Fitting a minibinder to an LprI-like domain

How do you cover a surface that is both greasy and charged? Burying hydrocarbon is usually favorable, but burying a charge without a partner is costly. Our site, on the lysozyme inhibitor LprI-like N-terminal domain-containing protein from Sphingomonas, poses this problem: its helices mix leucines and aromatic rings with glutamates and arginines. All structures and binding effects here come from computation, not laboratory measurement.

Target: MILSSLLLAVQVPMCDDRDGDLAAAECWYEAGRAADARLNKVWPDILEAAREADRVFSATPHKSHASAAADLLASQRAWLKYRNAQCPLEGDYAQGGSLENVIVGRCEAELTLQRIKQLQDIAAGFREN

Starting minibinder, 63 residues: VSDDDDDDDDDYGAPTKMTPSQRRRFIRLALMMLESEIKKNGGNFDLSPAFVARIIKMLLEAL

The binder meets the target with a long N-terminal loop and its second and third helices. Each mutant is made from the running best and compared with it, beginning with this starting design.

Mutant 1. Are M18W and R25A bad news for predicted binding? Result: Yes, very bad news. The binder's loop residue Met18 only grazes target Arg33, but its Arg25, in helix 2, lies against target Val104 and forms a salt bridge with Glu108. Alanine can do neither job, which may be the trouble, though the mutant has no reliable pose to inspect.

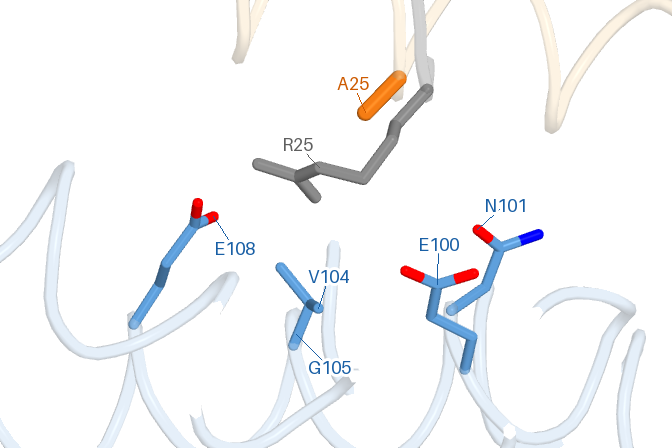
R25A near target Val104 and Glu108, with the old side chain gray, the new one orange and target residues blue. Dashes in these pictures mark polar contacts in a single prediction; the text goes by what most predictions agree on, which may be fewer bonds.

Mutant 2. Would the binder bind better or worse after Y12H and R25Y? Result: Worse, the prediction says. The binder's Tyr12 rests on target Leu73 and Arg77, whereas histidine just brushes Asn40 and Trp43. The new Tyr25 touches target Pro88, Glu100 and Val104 and hydrogen-bonds to Glu100 and Asn101, but the Glu108 salt bridge is gone. Either loss could outweigh those gains.

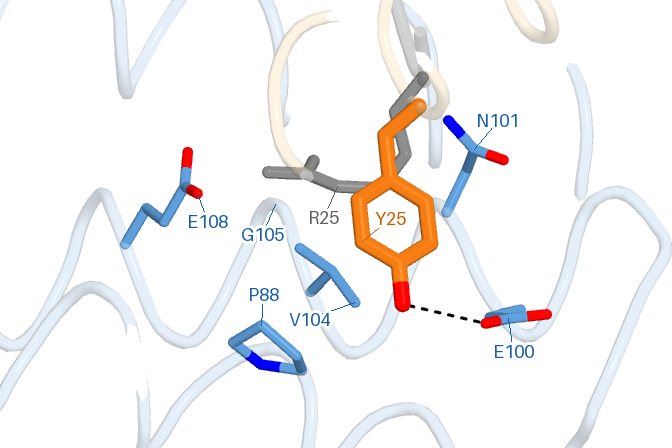
R25Y among target Pro88, Glu100, Val104 and Glu108.

Mutant 3. How would binding shift if the binder took on A14R and L29Y? Result: It would likely weaken sharply. The binder's Ala14 is a loop residue skimming target Asn40, while its Leu29, in helix 2, nestles against target Ala25 and Tyr29. Both replacements are bulkier and might not fit, but no trustworthy pose emerges.

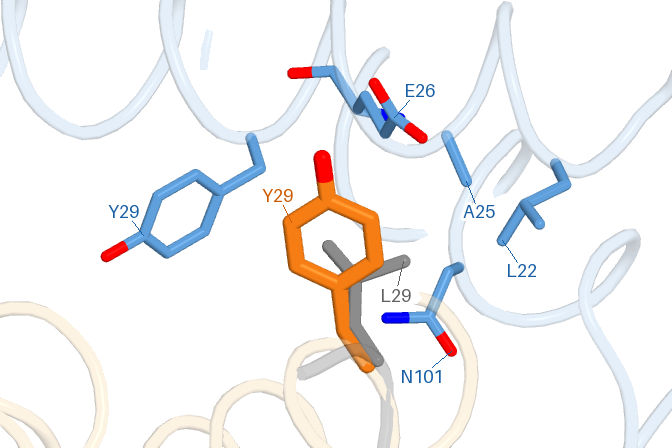
L29Y laid onto the earlier design's pose, near target Ala25 and Tyr29.

Mutant 4. Do Y12W and L29F spell trouble for predicted binding? Result: Yes, serious trouble. Both keep hydrophobic character, yet the binder cannot be placed with confidence. A second ring has now fared badly at binder position 29, suggesting that shape matters there, although the larger tryptophan in the loop could also be responsible.

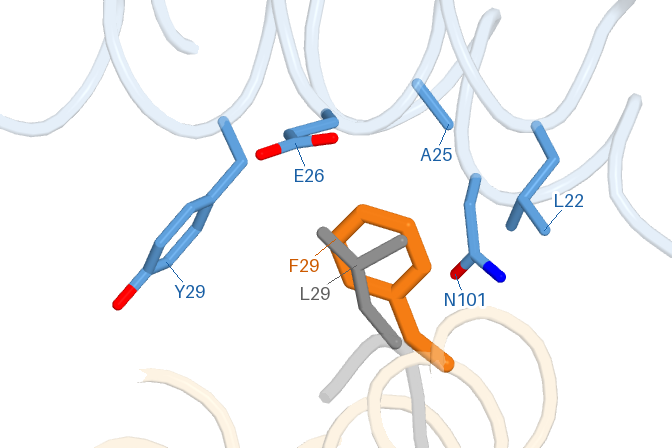
L29F beside target Ala25 and Tyr29.

Mutant 5. Is binding better or worse with R28N and M58L? Result: Much worse, as modelled. Neither residue at binder position 28 holds a lasting contact. In helix 3, the binder's Met58 leans on target Tyr29, while the shorter leucine only grazes Glu26. The binder settles differently, gaining some loop contacts, but its Leu29 also leaves target Tyr29. Uncovering that ring may be costly.

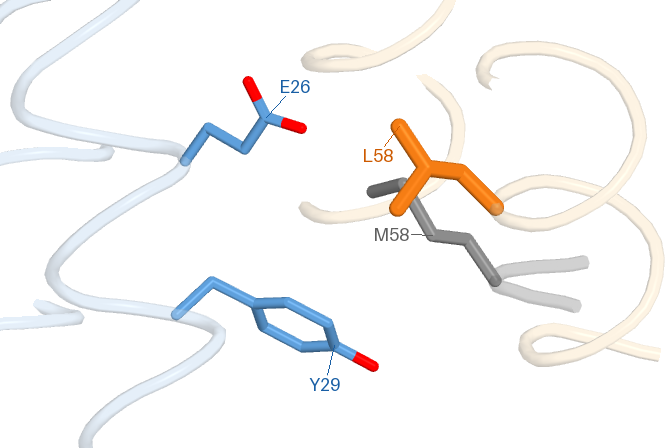
M58L near target Glu26 and Tyr29.

Mutant 6. What happens to binding with Y12E and M58W? Result: It is expected to weaken. The binder's Glu12 trades tyrosine's contacts for a salt bridge to target Arg51 and a backbone hydrogen bond to Trp43. Its Trp58 covers target Glu26, Tyr29 and Glu30 and hydrogen-bonds to Glu30, which also pairs with binder Lys57. These gains do not explain the decline; losing Tyr12's grip on target Leu73 and Arg77 might.

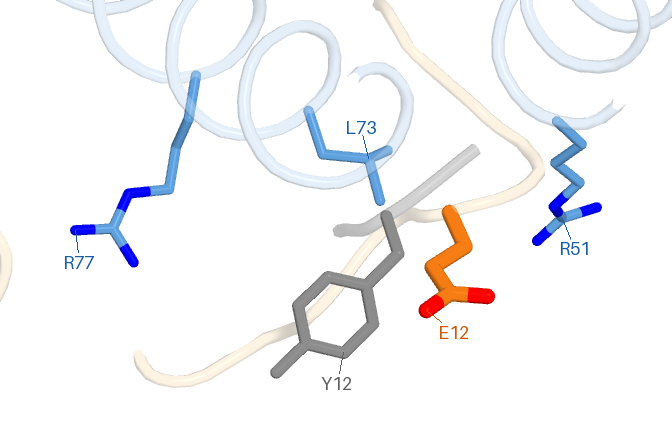
Y12E with target Arg51, Leu73 and Arg77.

Mutant 7. Are A14S and L29D bad news for the binder? Result: Yes, predicted binding drops steeply. There is no dependable pose to read. Serine is a small change in the loop, so suspicion falls on the binder's Asp29, which would put a charge where leucine met the nonpolar surfaces of target Ala25 and Tyr29.

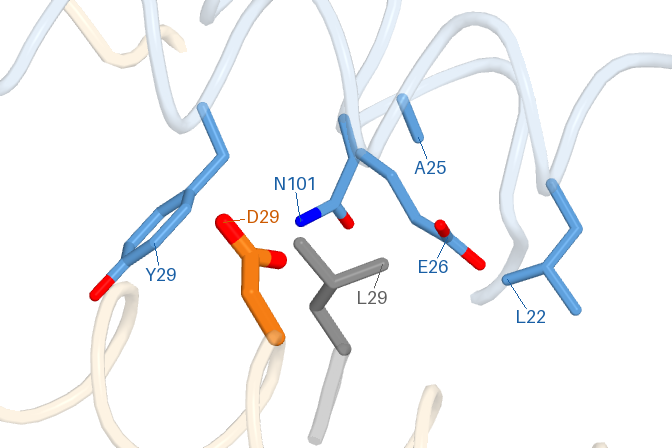
L29D laid onto the earlier design's pose, near target Ala25 and Tyr29.

Mutant 8. Would the binder hold the target more tightly or more loosely after D11Q and L29M? Result: More loosely, going by the prediction. The binder's Asp11 has no regular partner, and glutamine merely brushes target Trp43. Flexible, nonpolar Met29 keeps leucine's contacts and adds target Glu26. However, the binder moves and its loop contacts rearrange, with its Met58 losing target Tyr29 and its Pro15 losing Leu39 and Asn40.

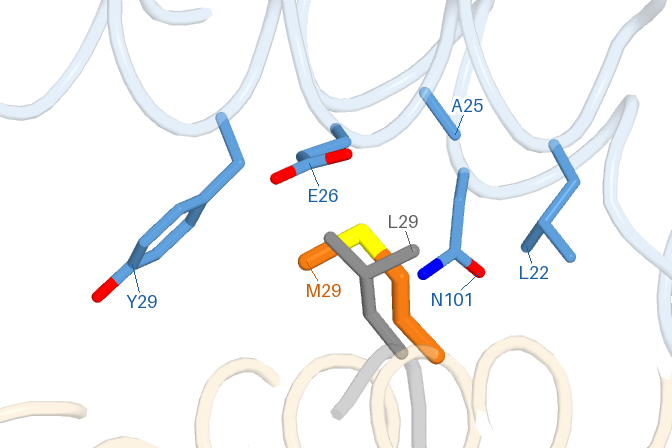
L29M beside target Ala25, Glu26 and Tyr29.

Mutant 9. How would binding respond to R54M and E61R in helix 3? Result: It is predicted to weaken greatly. The binder's Arg54 forms a salt bridge with target Glu26, which methionine cannot replace. Its position 61 swaps a hydrogen bond to target Tyr29 for a salt bridge to Glu30. The binder also shifts, pulling its Leu29 off target Tyr29, so the new charge pair may be poor compensation.

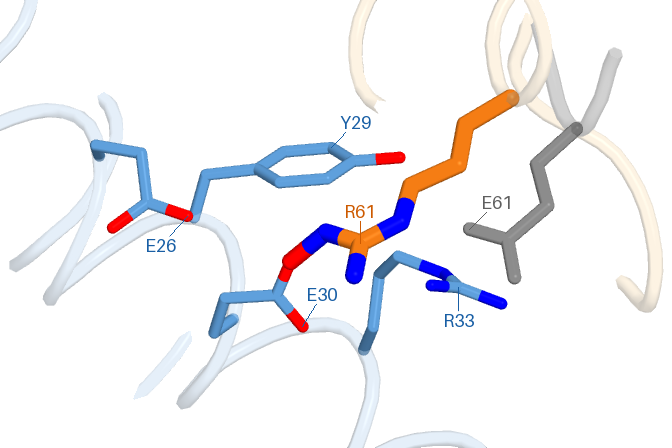
E61R near target Glu26, Tyr29, Glu30 and Arg33.

Mutant 10. Do G13S and E61A hurt predicted binding? Result: No, they neither hurt nor help, and the running best stays. The binder's Gly13 only skims target Trp43, and serine finds no steady partner. Its Ala61 gives up the hydrogen bond to target Tyr29, which suggests that this bond is dispensable.

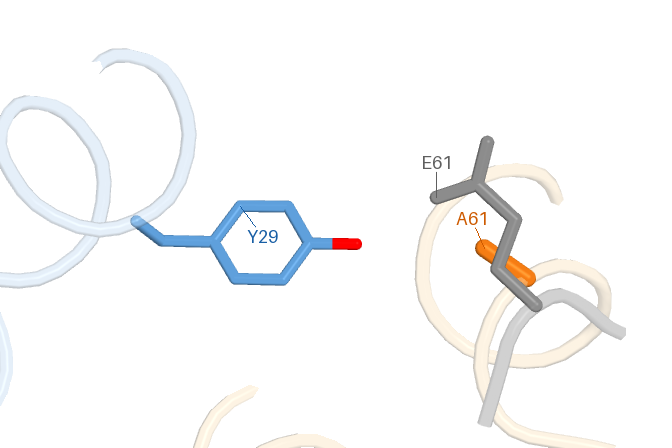
E61A beside target Tyr29.

Mutant 11. Does the binder do better or worse with M58F and E61R? Result: Worse, in the model. The binder's Phe58 retains target Tyr29 and adds Glu26. Its Arg61 lies against target Tyr29 and Arg33, bringing two positive charges close together. Repulsion may contribute here, though both Arg61 mutants also move the binder and separate its Leu29 from target Tyr29.

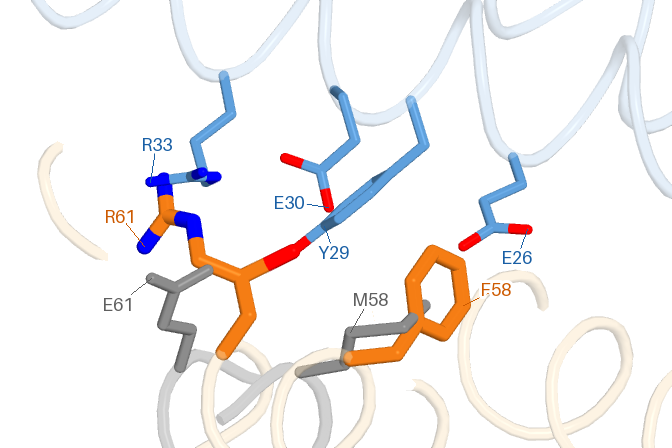
M58F and E61R near target Glu26, Tyr29 and Arg33.

Mutant 12. Which way would D11F and L29R move binding? Result: Far downward, by prediction. No convincing pose is found. The binder's Asp11 has no steady contact to lose, whereas arginine replaces the leucine beside target Ala25 and Tyr29. A long, charged side chain plausibly suits that spot poorly, although the added phenylalanine cannot be cleared.

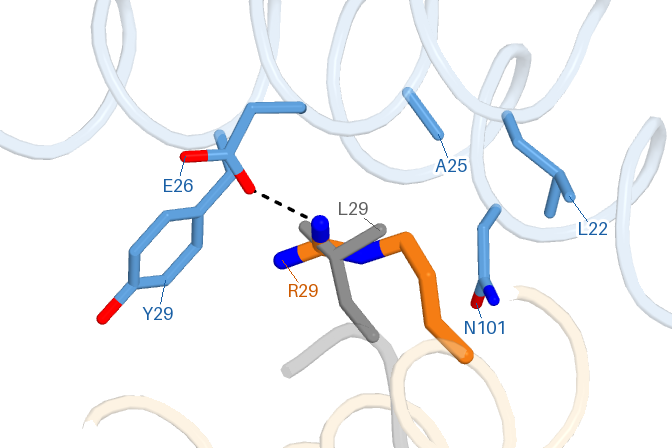
L29R beside target Ala25 and Tyr29.

Mutant 13. Are D8F and M18L bad news for predicted binding? Result: No, they are good news, and this mutant becomes the running best. The binder's Asp8 has no lasting contact, but Phe8 rests on target Arg77, whose flat charged group and hydrocarbon stem can suit a ring. Leu18, like methionine, just grazes target Arg33. Binder Asp10 gains a salt bridge to target Arg77, contact with Leu73 and a backbone hydrogen bond to Trp43. This anchoring seems to outweigh binder Pro15 leaving target Leu39 and Asn40, and binder Gln22 losing its hydrogen bond to Glu108.

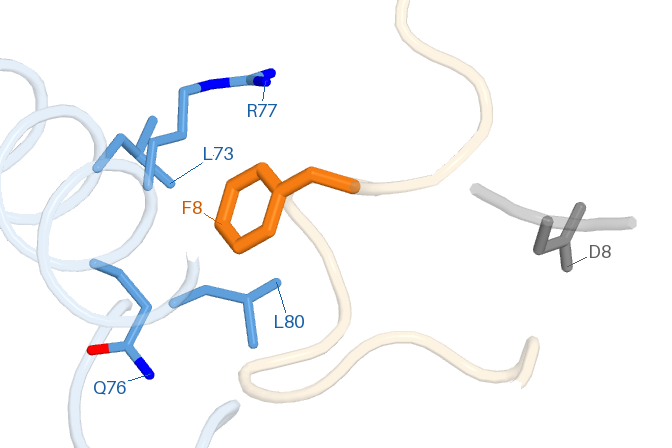
D8F near target Leu73 and Arg77, with the old binder laid onto the new pose.

Mutant 14. Would binding be better or worse after L29E and R54Q? Result: Much worse, the computation suggests. In the new running best, the binder's Leu29 touches target Ala25, Glu26 and Tyr29. Glutamate keeps only Ala25 and adds a hydrogen bond to Asn101. Binder Gln54 replaces salt bridges to target Glu26 and Glu30 with a hydrogen bond to Glu26. Nonpolar contact and charge pairing are lost together, so either could matter.

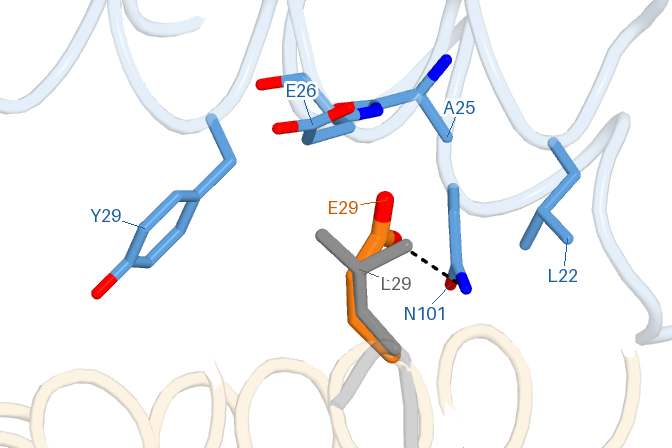
L29E among target Ala25, Glu26, Tyr29 and Asn101.

Mutant 15. How would binding change with M33L and E61D added? Result: It would probably strengthen, and both substitutions join the running best. In helix 2, the binder's Met33 touches target Glu26; leucine also reaches target Leu22, as binder Met32 now does. The shorter Asp61 loses the hydrogen bond to target Tyr29. Since mutant 10 tolerates that loss, the hydrophobic cluster around target Leu22 is the likelier source of the gain.

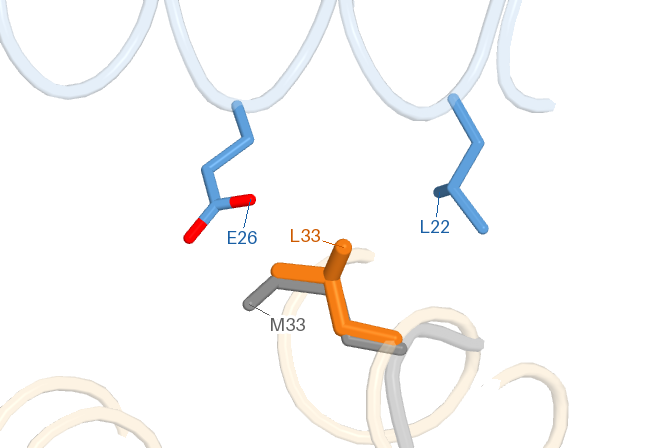
M33L beside target Leu22 and Glu26.

Mutant 16. Do G13A and A14I spell trouble for predicted binding? Result: No, it improves, and both are kept. In the running best, these loop positions already make backbone hydrogen bonds to target Asn40 and, from position 13, Gln76. With those preserved, the binder's Ala13 adds contact with target Leu39, Trp43 and Gln76, while its Ile14 extends alanine's reach from target Asp36 and Leu39 to Trp79 and Leu80. Binder Phe8 loses touch with target Leu73 and Gln76, but the pair appears to fill a largely hydrophobic patch more fully.

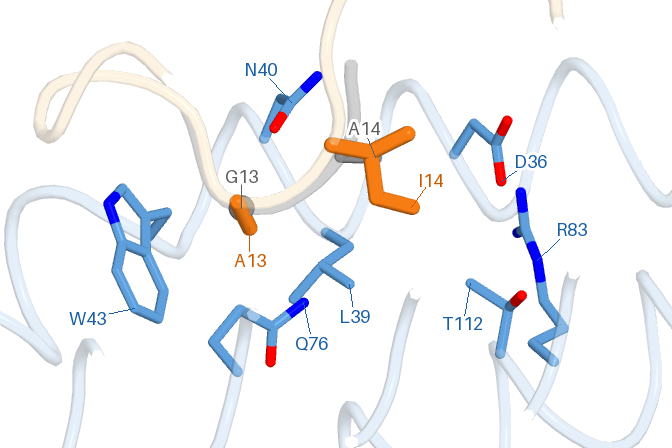
G13A and A14I near target Asp36, Leu39, Asn40, Trp43 and Gln76.

Mutant 16 is the best design overall, predicted to bind far better than the start and with a confidently modelled interface. It carries D8F, G13A, A14I, M18L, M33L and E61D.

Final binder: VSDDDDDFDDDYAIPTKLTPSQRRRFIRLALMLLESEIKKNGGNFDLSPAFVARIIKMLLDAL

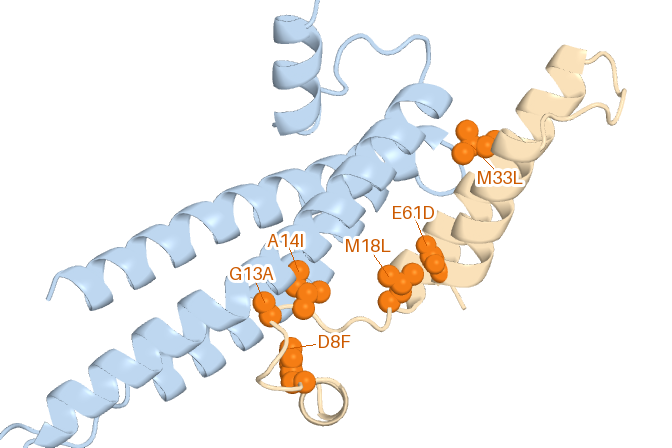
The final complex, with the target pale blue, the binder pale orange and side chains that differ from the start as orange spheres.

So what does this target want? Every substitution came with a partner, so individual roles remain inferences. In the binder's loop, the predictions favor an aromatic at 8 and an acid at 10, both meeting target Arg77, with tyrosine retained at 12. They favor alanine at 13 and a branched hydrophobe at 14, covering target Leu39, Trp43, Trp79 and Leu80 while the backbone bonds to Asn40 and Gln76.

On the binder's helices, they favor Arg25 paired with target Glu108, Leu29 and Met58 against target Tyr29, and Met32 and Leu33 around target Leu22. Binder Arg54 also looks worth keeping, though its salt bridges are absent from the final model. They disfavor arginine at binder position 61 and, most consistently, replacing the binder's Leu29: every mutant with a ring, a charge or even methionine there is predicted to bind less well.